The starting design is a 65-residue helical minibinder directed at tRNA-specific adenosine deaminase.

Target sequence: MDKNNITETYDYHTTFIKSAMELAEHSPCIKKKVGAVLVEGGHIIATGHNGPPFGTYHCEEMALTTGCPRSIRGGCALSIHAEQNTILKALGSSLNLKGSTLYVTLSPCLPCARIIFGVGIAKVVYKDSYATYKQLAIEEGLNFLHAYGITVEKYDL

Starting binder sequence: QDPLENMDKETFQELVELMLEILEGGYADEEYYGVSKKTLYNILDRIYDRMSEEDRERFRKILAQ

This is the structural model for those sequences.
């Protein structure tokens, strides 16, 4: 907890990032578990975590036999990202996503960043760096979001 | 209002491709990865006339199963 001004405000970023972290723990992915919550008006309106389409494969079994689907079958390219699951759930409810804030445990990749922009999300708060995790020099997703006027904020617990 | 109305063509196509790939990949279980078949059908139905004829055919094949 931030000790600087505890008595005057709630730290909603801590609440929503912790919620996204708890959702990430439910991900079946053996490489990187990611969770997300979408917030509007101080309320969580959708949640999600990453994982493969159910009925296609089990991440643990595939890792022990043929390897992670992304390596041979392109399955990880078809894996549903936490942001994607969260946004699709919200779109299915016909919710207006304009002005909302996405809290995510890992910064978005470029394809997800395009979708985030396209649906009108105004702010992204993330915990860990995708580029650091993938050993990349550039945060392509964050750069896209910033260039298109979306507020991005790294939030360390 | 349609939240996809202001989406650029390339991003719209990527989202449609994602939804069709999920449906083509097998049955979805909400408990396992969150978004349901019913949710995806509802989205695709709402945007059907904006989809390419190629993507409409993919959706029709899914519905015929």
């Amino acid at each position: 907890m931030d000790k600087n001004n505890i008595t005057e405000t709630y730290d909603y970023h801590t609440t929503f990032i912790k919620s996204a972290m708890e959702l990430a723990e439910h991900s079946p992915c053996i490489k990187k578990k990611v969770g997300a919550v979408l917030v509007e008006g101080g309320h969580i309106i959708a949640t999600g975590h990453n994982g493969p389409p159910f009925g296609t494969y089990h991440c643990e079994e595939m890792a022990l036999t043929t390897g992670c689907p992304r390596s041979i079958r392109g399955g990880c390219a078809l894996s549903i990202h936490a942001e994607q699951n969260t946004i699709l759930k919200a779109l299915g409810s016909s919710l207006n996503l304009k002005g909302s804030t996405l809290y995510v445990t890992l910064s978005p990749c470029l394809p997800c960043a395009r979708i985030i922009f396209g649906v009108g999300i105004a702010k992204v708060v993330y915990k860990d760096s995708y580029a650091t995790y993938k050993q990349l020099a550039i945060e392509e997703g964050l750069n896209f979001l910033h260039a298109y006027g979306i507020t991005v904020e790294k939030y360390d617990l | 209002q349609d939240p996809l109305e202001n989406m650029d063509k390339e991003t719209f196509q990527e989202l449609v491709e994602l939804m069709l790939e999920i449906l083509e990949g097998g049955y979805a279980d909400e408990e396992y990865y969150g978004v349901s078949k019913k949710t995806l059908y509802n989205i695709l139905d709402r945007i059907y006339d904006r989809m390419s004829e190629e993507d409409r055919e993919r959706f029709r094949k899914i519905l015929a199963q």

Every structure and binding outcome described here comes from computation, not measurement.

The binder's first helix lies along a largely hydrophobic surface: T11 and L15 touch target I115, L18 meets target Q84, M19 rests on target L88, and I22 reaches target I80. Binder E14 adds a salt bridge to target R114. Ahead of this helix, P3 and M7 sit against target L91 and G118, respectively.

In the loop after the helix, binder D29 meets target F54, Y32 touches target P28, and V35 leans on target L88 and K89, while the backbone of Y33 hydrogen-bonds to target N85. From the second helix, I43 covers target L88, L91 and G92, and R46 hydrogen-bonds to target S94 and the L91 backbone. All mutations below are in the binder.

## Variant 1

Problem: Do T11->K and V35->Y impair binding to the target?

Solution: Yes, predicted binding is severely impaired. Binder T11 originally touches target I115, and V35 lies against target L88 and K89. The variant cannot be placed reliably, so its contacts are unknown. A charge beside isoleucine or a bulky ring in valine's space could each be responsible. The starting design stays.

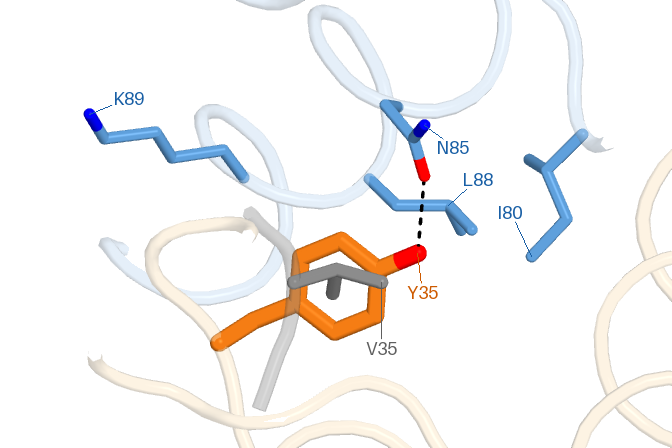
V35->Y near target I80, N85, L88 and K89, with the old side chain in gray, the new one in orange and target residues in blue. Each close-up shows one of several predicted models, with close polar atoms joined by dashes; only those that persist from model to model count as bonds in the text.

## Variant 2

Problem: What happens to binding if we go with L4->K and Y27->K?

Solution: It is predicted to weaken. Both are loop positions at the fringe of the interface, with L4 grazing target L91 and V119, and Y27 grazing target F54. Lysine may be a poor neighbour for these hydrophobic groups, though there is no dependable bound structure to confirm it. Neither mutation is kept.

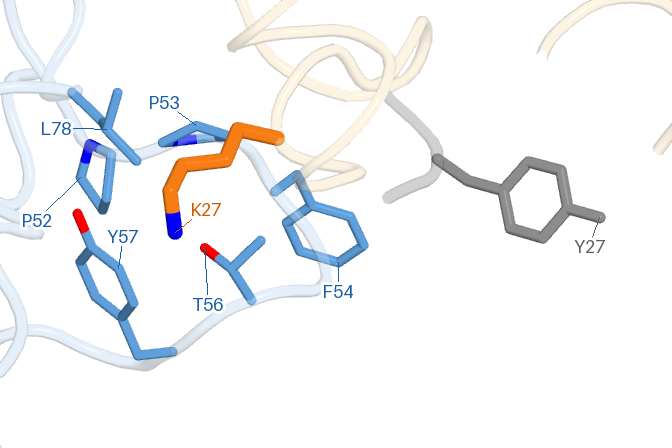
Y27->K, overlaid on the earlier design's pose, near target P53, F54, T56 and Y57.

## Variant 3

Problem: With E21->P and L40->F, is binding increased, decreased or unchanged?

Solution: Decreased, according to the prediction. Binder E21 has no consistent target partner, L40 only brushes target L88, and the variant's placement is uncertain. Proline could disrupt the first helix's backbone hydrogen bonding, or phenylalanine could crowd the second helix. Both are dropped.

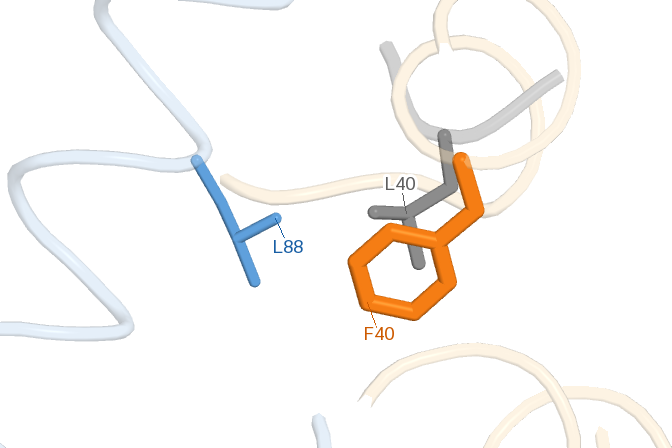
L40->F beside target L88.

## Variant 4

Problem: Do Y33->H and R46->L reduce how well the binder holds onto the target?

Solution: Yes, the modelled hold is reduced. Beforehand, the backbone of binder Y33 bonds to target N85, and R46 bonds to target L91 and S94. Afterwards, no trustworthy arrangement emerges. Leucine cannot make arginine's side-chain hydrogen bonds, and histidine is smaller and more polar than tyrosine, so either may contribute. We continue from the starting design.

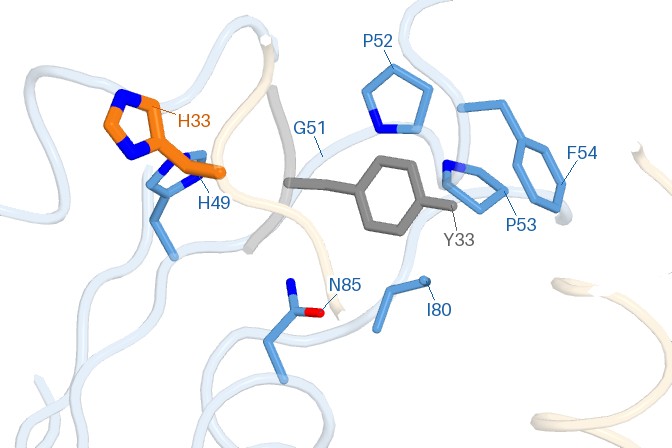
Y33->H among target H49, P52, P53, I80 and N85.

## Variant 5

Problem: After E14->D and L63->M, does the binder attach better than before?

Solution: No, it is expected to attach about as before. Aspartate is shorter than glutamate but preserves the salt bridge to target R114. Position 63, in the third helix, has no regular contact with either side chain. A new backbone hydrogen bond between binder A28 and target P53 brings no clear benefit, and the mutations are not carried forward.

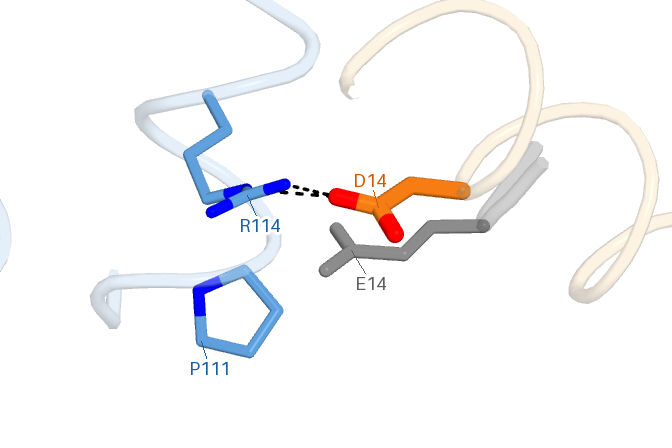
E14->D near target P111 and R114.

## Variant 6

Problem: Would you label the variant with E30->R and T39->G a gain, a loss or neutral for binding?

Solution: A large predicted gain. Loop position 30 has no lasting target contact before or after. In the second helix, T39 lightly touches target L88, K89 and G92, whereas glycine only skims G92. Elsewhere, hydrogen bonds appear from binder Y33 to the target P52 backbone and from binder N42 to target S94.

Removing a branched side chain may let the helix settle more snugly, although the charge reversal at position 30 could also matter. With both mutations, this becomes the best design so far.

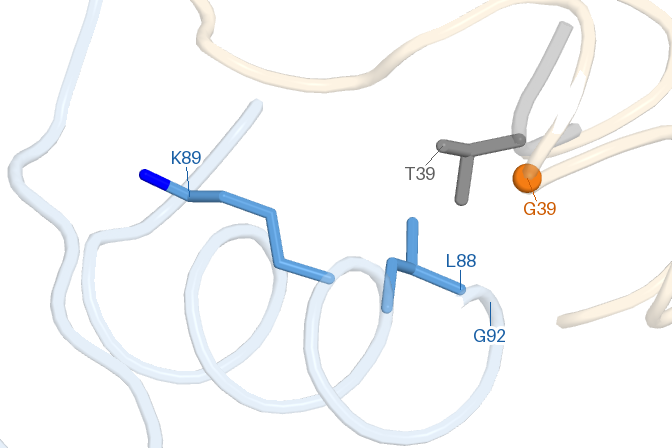
T39->G facing target L88, K89 and G92.

## Variant 7

Problem: Do N6->E and Y32->F impair binding relative to the best design so far?

Solution: Yes, computed binding is greatly impaired. Binder N6 grazes target F117 and G118, and glutamate gives up that touch. The ring at position 32, now without its hydroxyl, moves from target P28 to F54. The binder shifts, gaining contacts with target V119, I115 and L88 through P3, L15 and L40, while M7 leaves target I115. These exchanges do not clearly explain so large a loss. The variant is discarded.

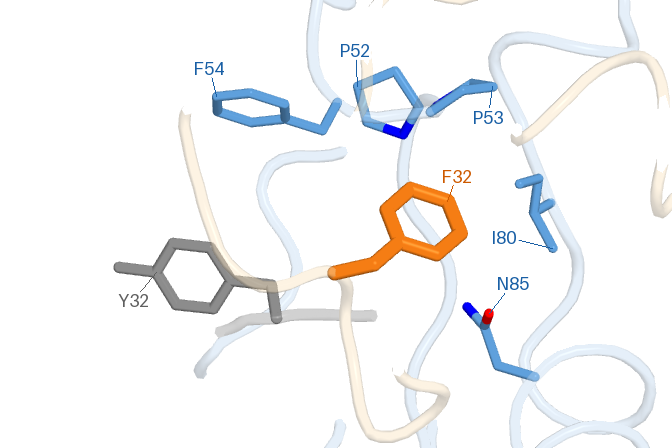
Y32->F, with the old binder overlaid on the new pose, near target P52, P53, F54, I80 and N85.

## Variant 8

Problem: What happens to binding with T11->D and E24->Y?

Solution: It becomes much weaker in the prediction. Binder T11 rests against target R114 and I115. Aspartate forms a salt bridge with R114 but loses I115, as does binder M7. Position 24, also in the first helix, remains without a stable partner. A plausible reading is that the new charge pair cannot repay the lost hydrophobic packing. Neither mutation is retained.

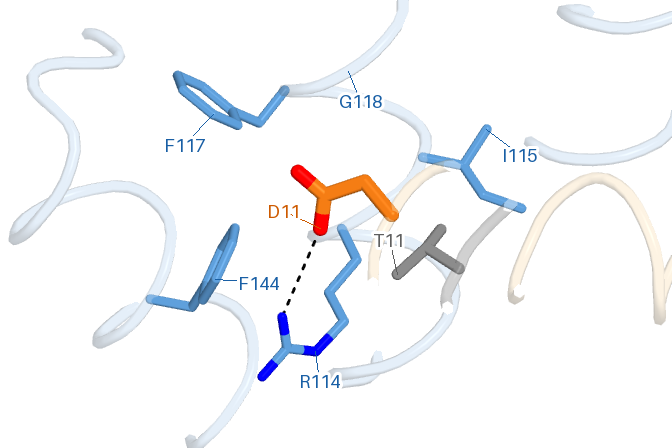
T11->D near target R114, I115, F117 and G118.

## Variant 9

Problem: Do P3->Y and N6->V leave binding increased, decreased or unchanged?

Solution: Sharply decreased, as modelled. In the best design so far, these residues of the opening loop make only glancing contacts: P3 with target L91, G118 and V119, and N6 with target F117 and G118. The variant has no reliable bound position. Proline and asparagine often support turns, so the loop's shape may suffer. The pair is set aside.

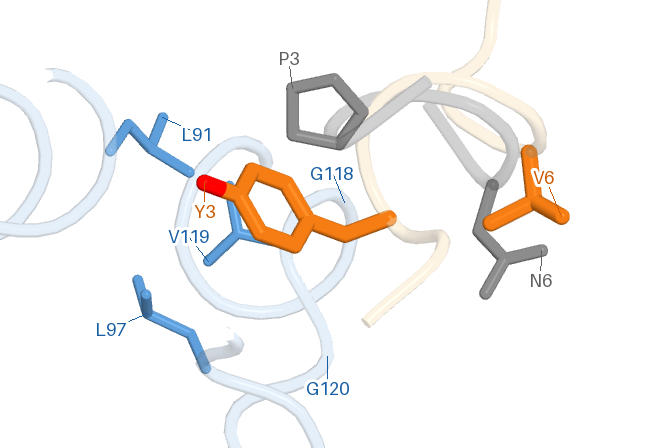
P3->Y and N6->V, overlaid on the earlier design's pose, near target L91, G118 and V119.

## Variant 10

Problem: Do I22->L and E31->P loosen the binder's hold on the target?

Solution: No, the predicted hold is essentially unaffected. Leucine keeps the first helix's contact with target I80 and also reaches target P53, as suits a similar hydrophobic side chain. Loop position 31 still has no regular partner. Binder A28 and R30 gain contacts with target F54, including a backbone hydrogen bond from A28, yet these bring no evident advantage. The best design so far is unchanged.

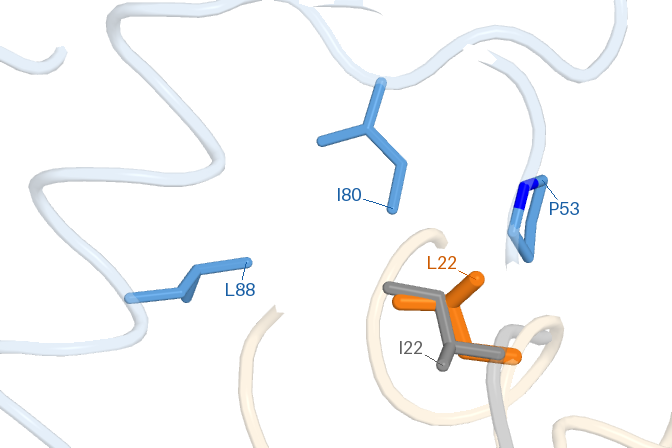
I22->L beside target P53, I80 and L88.

## Variant 11

Problem: Could you say whether the binder attaches better after G39->R and R46->K?

Solution: No, it is computed to attach far less well. Where glycine only skims target G92, arginine lies against K89 and G92 and hydrogen-bonds to S93 and the K89 backbone. At binder position 46, lysine trades the bond to the target L91 backbone for one to target S94.

The added contacts do not account for the outcome. Position 39 may need to stay small, the L91 bond may matter, or both. G39 and R46 remain.

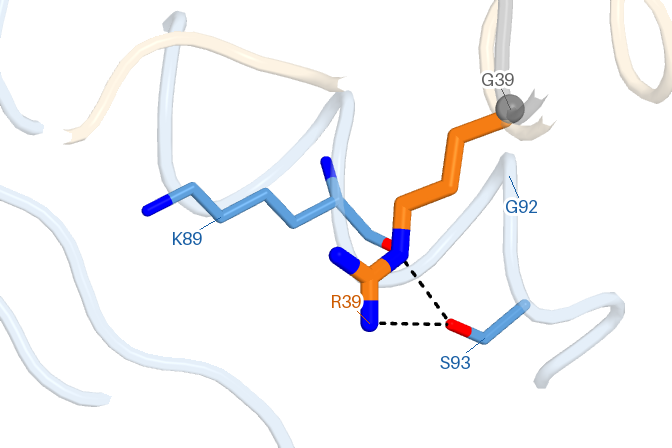
G39->R facing target K89, G92 and S93.

## Variant 12

Problem: Is the variant with Y32->D and Y33->F a gain, a loss or neutral for binding?

Solution: A predicted gain. Binder position 32 gives up its packing against target P28 and only brushes target H49 and P52. Binder Y33 lies against target G51, P52 and P53 and hydrogen-bonds to the P52 backbone. Phenylalanine loses that bond and settles against target P52 and I80, keeping its backbone bond to target N85.

A nonpolar ring plausibly suits this proline and isoleucine surface, but its effect cannot be separated from that of D32. Both are carried forward in the new best design so far.

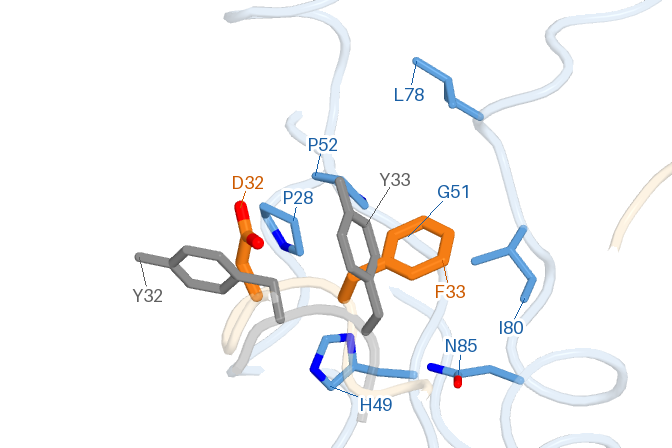
Y33->F and Y32->D among target P28, H49, P52, I80 and N85.

## Variant 13

Problem: Do E10->R and F33->L impair binding?

Solution: Yes, binding is predicted to be impaired. In the first helix, E10 lightly touches target R114; arginine loses that touch, perhaps through charge repulsion. Leucine at position 33 leaves target P52 and I80 for H49, while its backbone bonds to target N85 and K89. It may be too small to replace the ring. The variant is not kept.

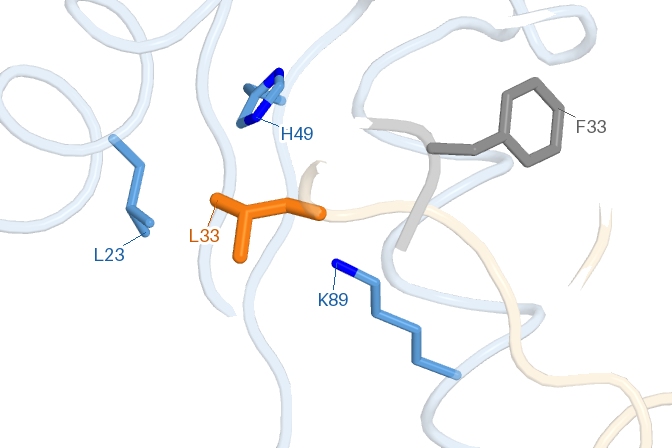
F33->L, with the old binder overlaid on the new pose, near target L23, H49 and K89.

## Variant 14

Problem: What happens to binding if we go with G34->Q and Y41->F?

Solution: Very little; the prediction is roughly unchanged. Binder G34 only grazes target K89, whereas glutamine lies against target H49 and N85 and hydrogen-bonds to H49. Binder I22 regains target I80. However, binder F33 slips from target P52 to P53 and loses its bond to N85, so gains and losses may cancel. Position 41, in the second helix, has no consistent contact either way. Neither mutation is adopted.

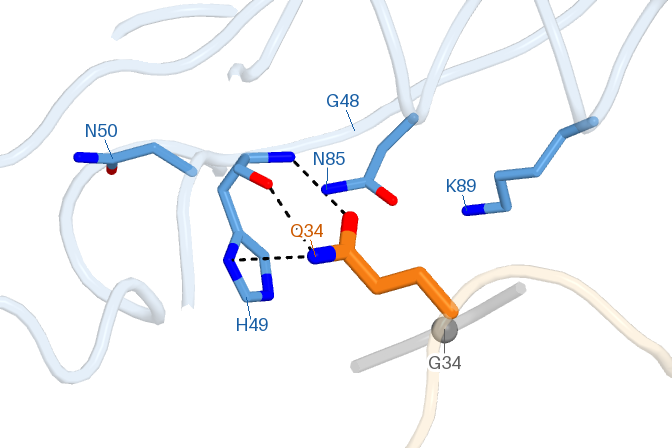
G34->Q near target H49, N85 and K89.

## Variant 15

Problem: With M19->V and G34->Q, is binding increased, decreased or unchanged?

Solution: Greatly decreased, by the computed comparison. Glutamine again hydrogen-bonds to target H49, but valine scarcely reaches target L88, on which M19 rests. The binder shifts: L15 moves from target L88 to L91, P3 moves from target L91 to V119, M7 loses target I115, and the Q1 backbone bonds to target N96.

Because G34->Q is tolerated in the previous variant, the shorter side chain at position 19 is the likelier cause, though it is not tested alone. Both mutations are rejected.

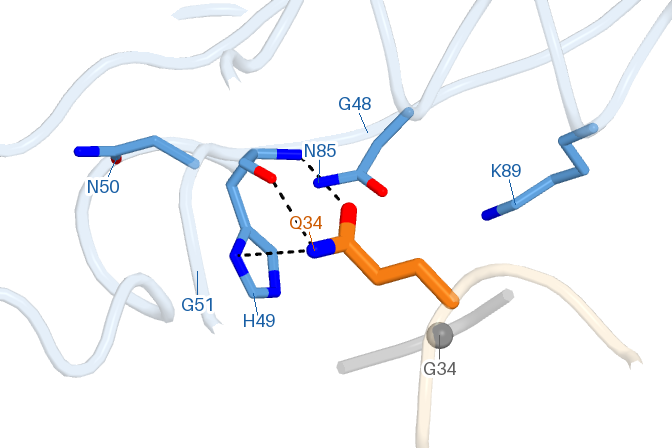
G34->Q among target G48, H49, N85 and K89.

## Variant 16

Problem: Do F33->S and R46->Q reduce how well the binder holds on?

Solution: Yes, the expected hold is reduced. Serine keeps the backbone bond to target N85 but touches target F54 in place of P52 and I80. Glutamine loses arginine's bond to the target L91 backbone and merely brushes target S94. Either loss could explain the result, and F33 and R46 stay.

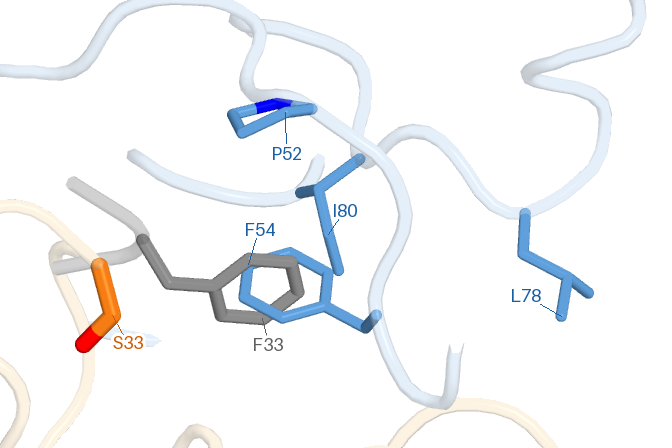
F33->S near target P52, F54, L78 and I80.

## What this target asks of a binder

The best design overall is variant 12, which carries E30->R, T39->G, Y32->D and Y33->F and is predicted to bind far better than the starting design.

Final binder sequence: QDPLENMDKETFQELVELMLEILEGGYADREDFGVSKKGLYNILDRIYDRMSEEDRERFRKILAQ

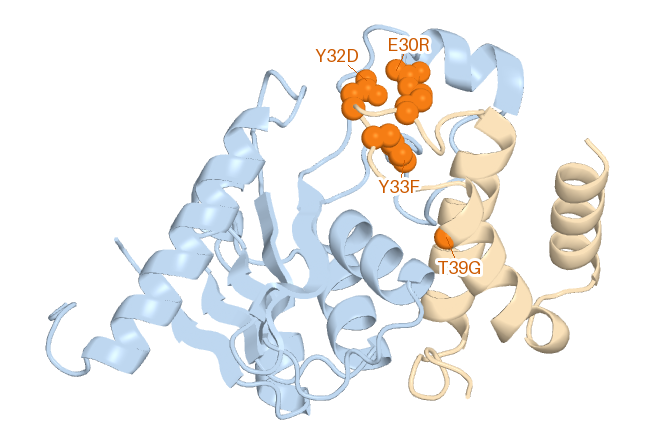
The final complex, with the target in pale blue, the binder in pale orange and side chains that differ from the start as orange spheres.

Since the mutations come in pairs, preferences at single positions are inferences. The predictions favor hydrophobic coverage of the target's helices: binder L15, M19 and I43 around target L88, P3 and I43 on target L91, L18 against target I80 and Q84, and M7 with an uncharged T11 on target I115.

They also favor a nonpolar aromatic ring at binder position 33, facing target P52 and I80, and minimal bulk at position 39, opposite target G92. Nearby, hydrogen-bonding side chains suit the interface's edge, with binder N42 reaching target G92 and S94, and R46 reaching the target L91 backbone.

The predictions disfavor variants that put a charge at binder position 11, shorten M19, shrink the ring at 33, enlarge G39, replace R46 or alter the opening loop. Extra hydrogen bonds and salt bridges alone do not ensure better predicted binding, especially when existing hydrophobic packing is lost along the way.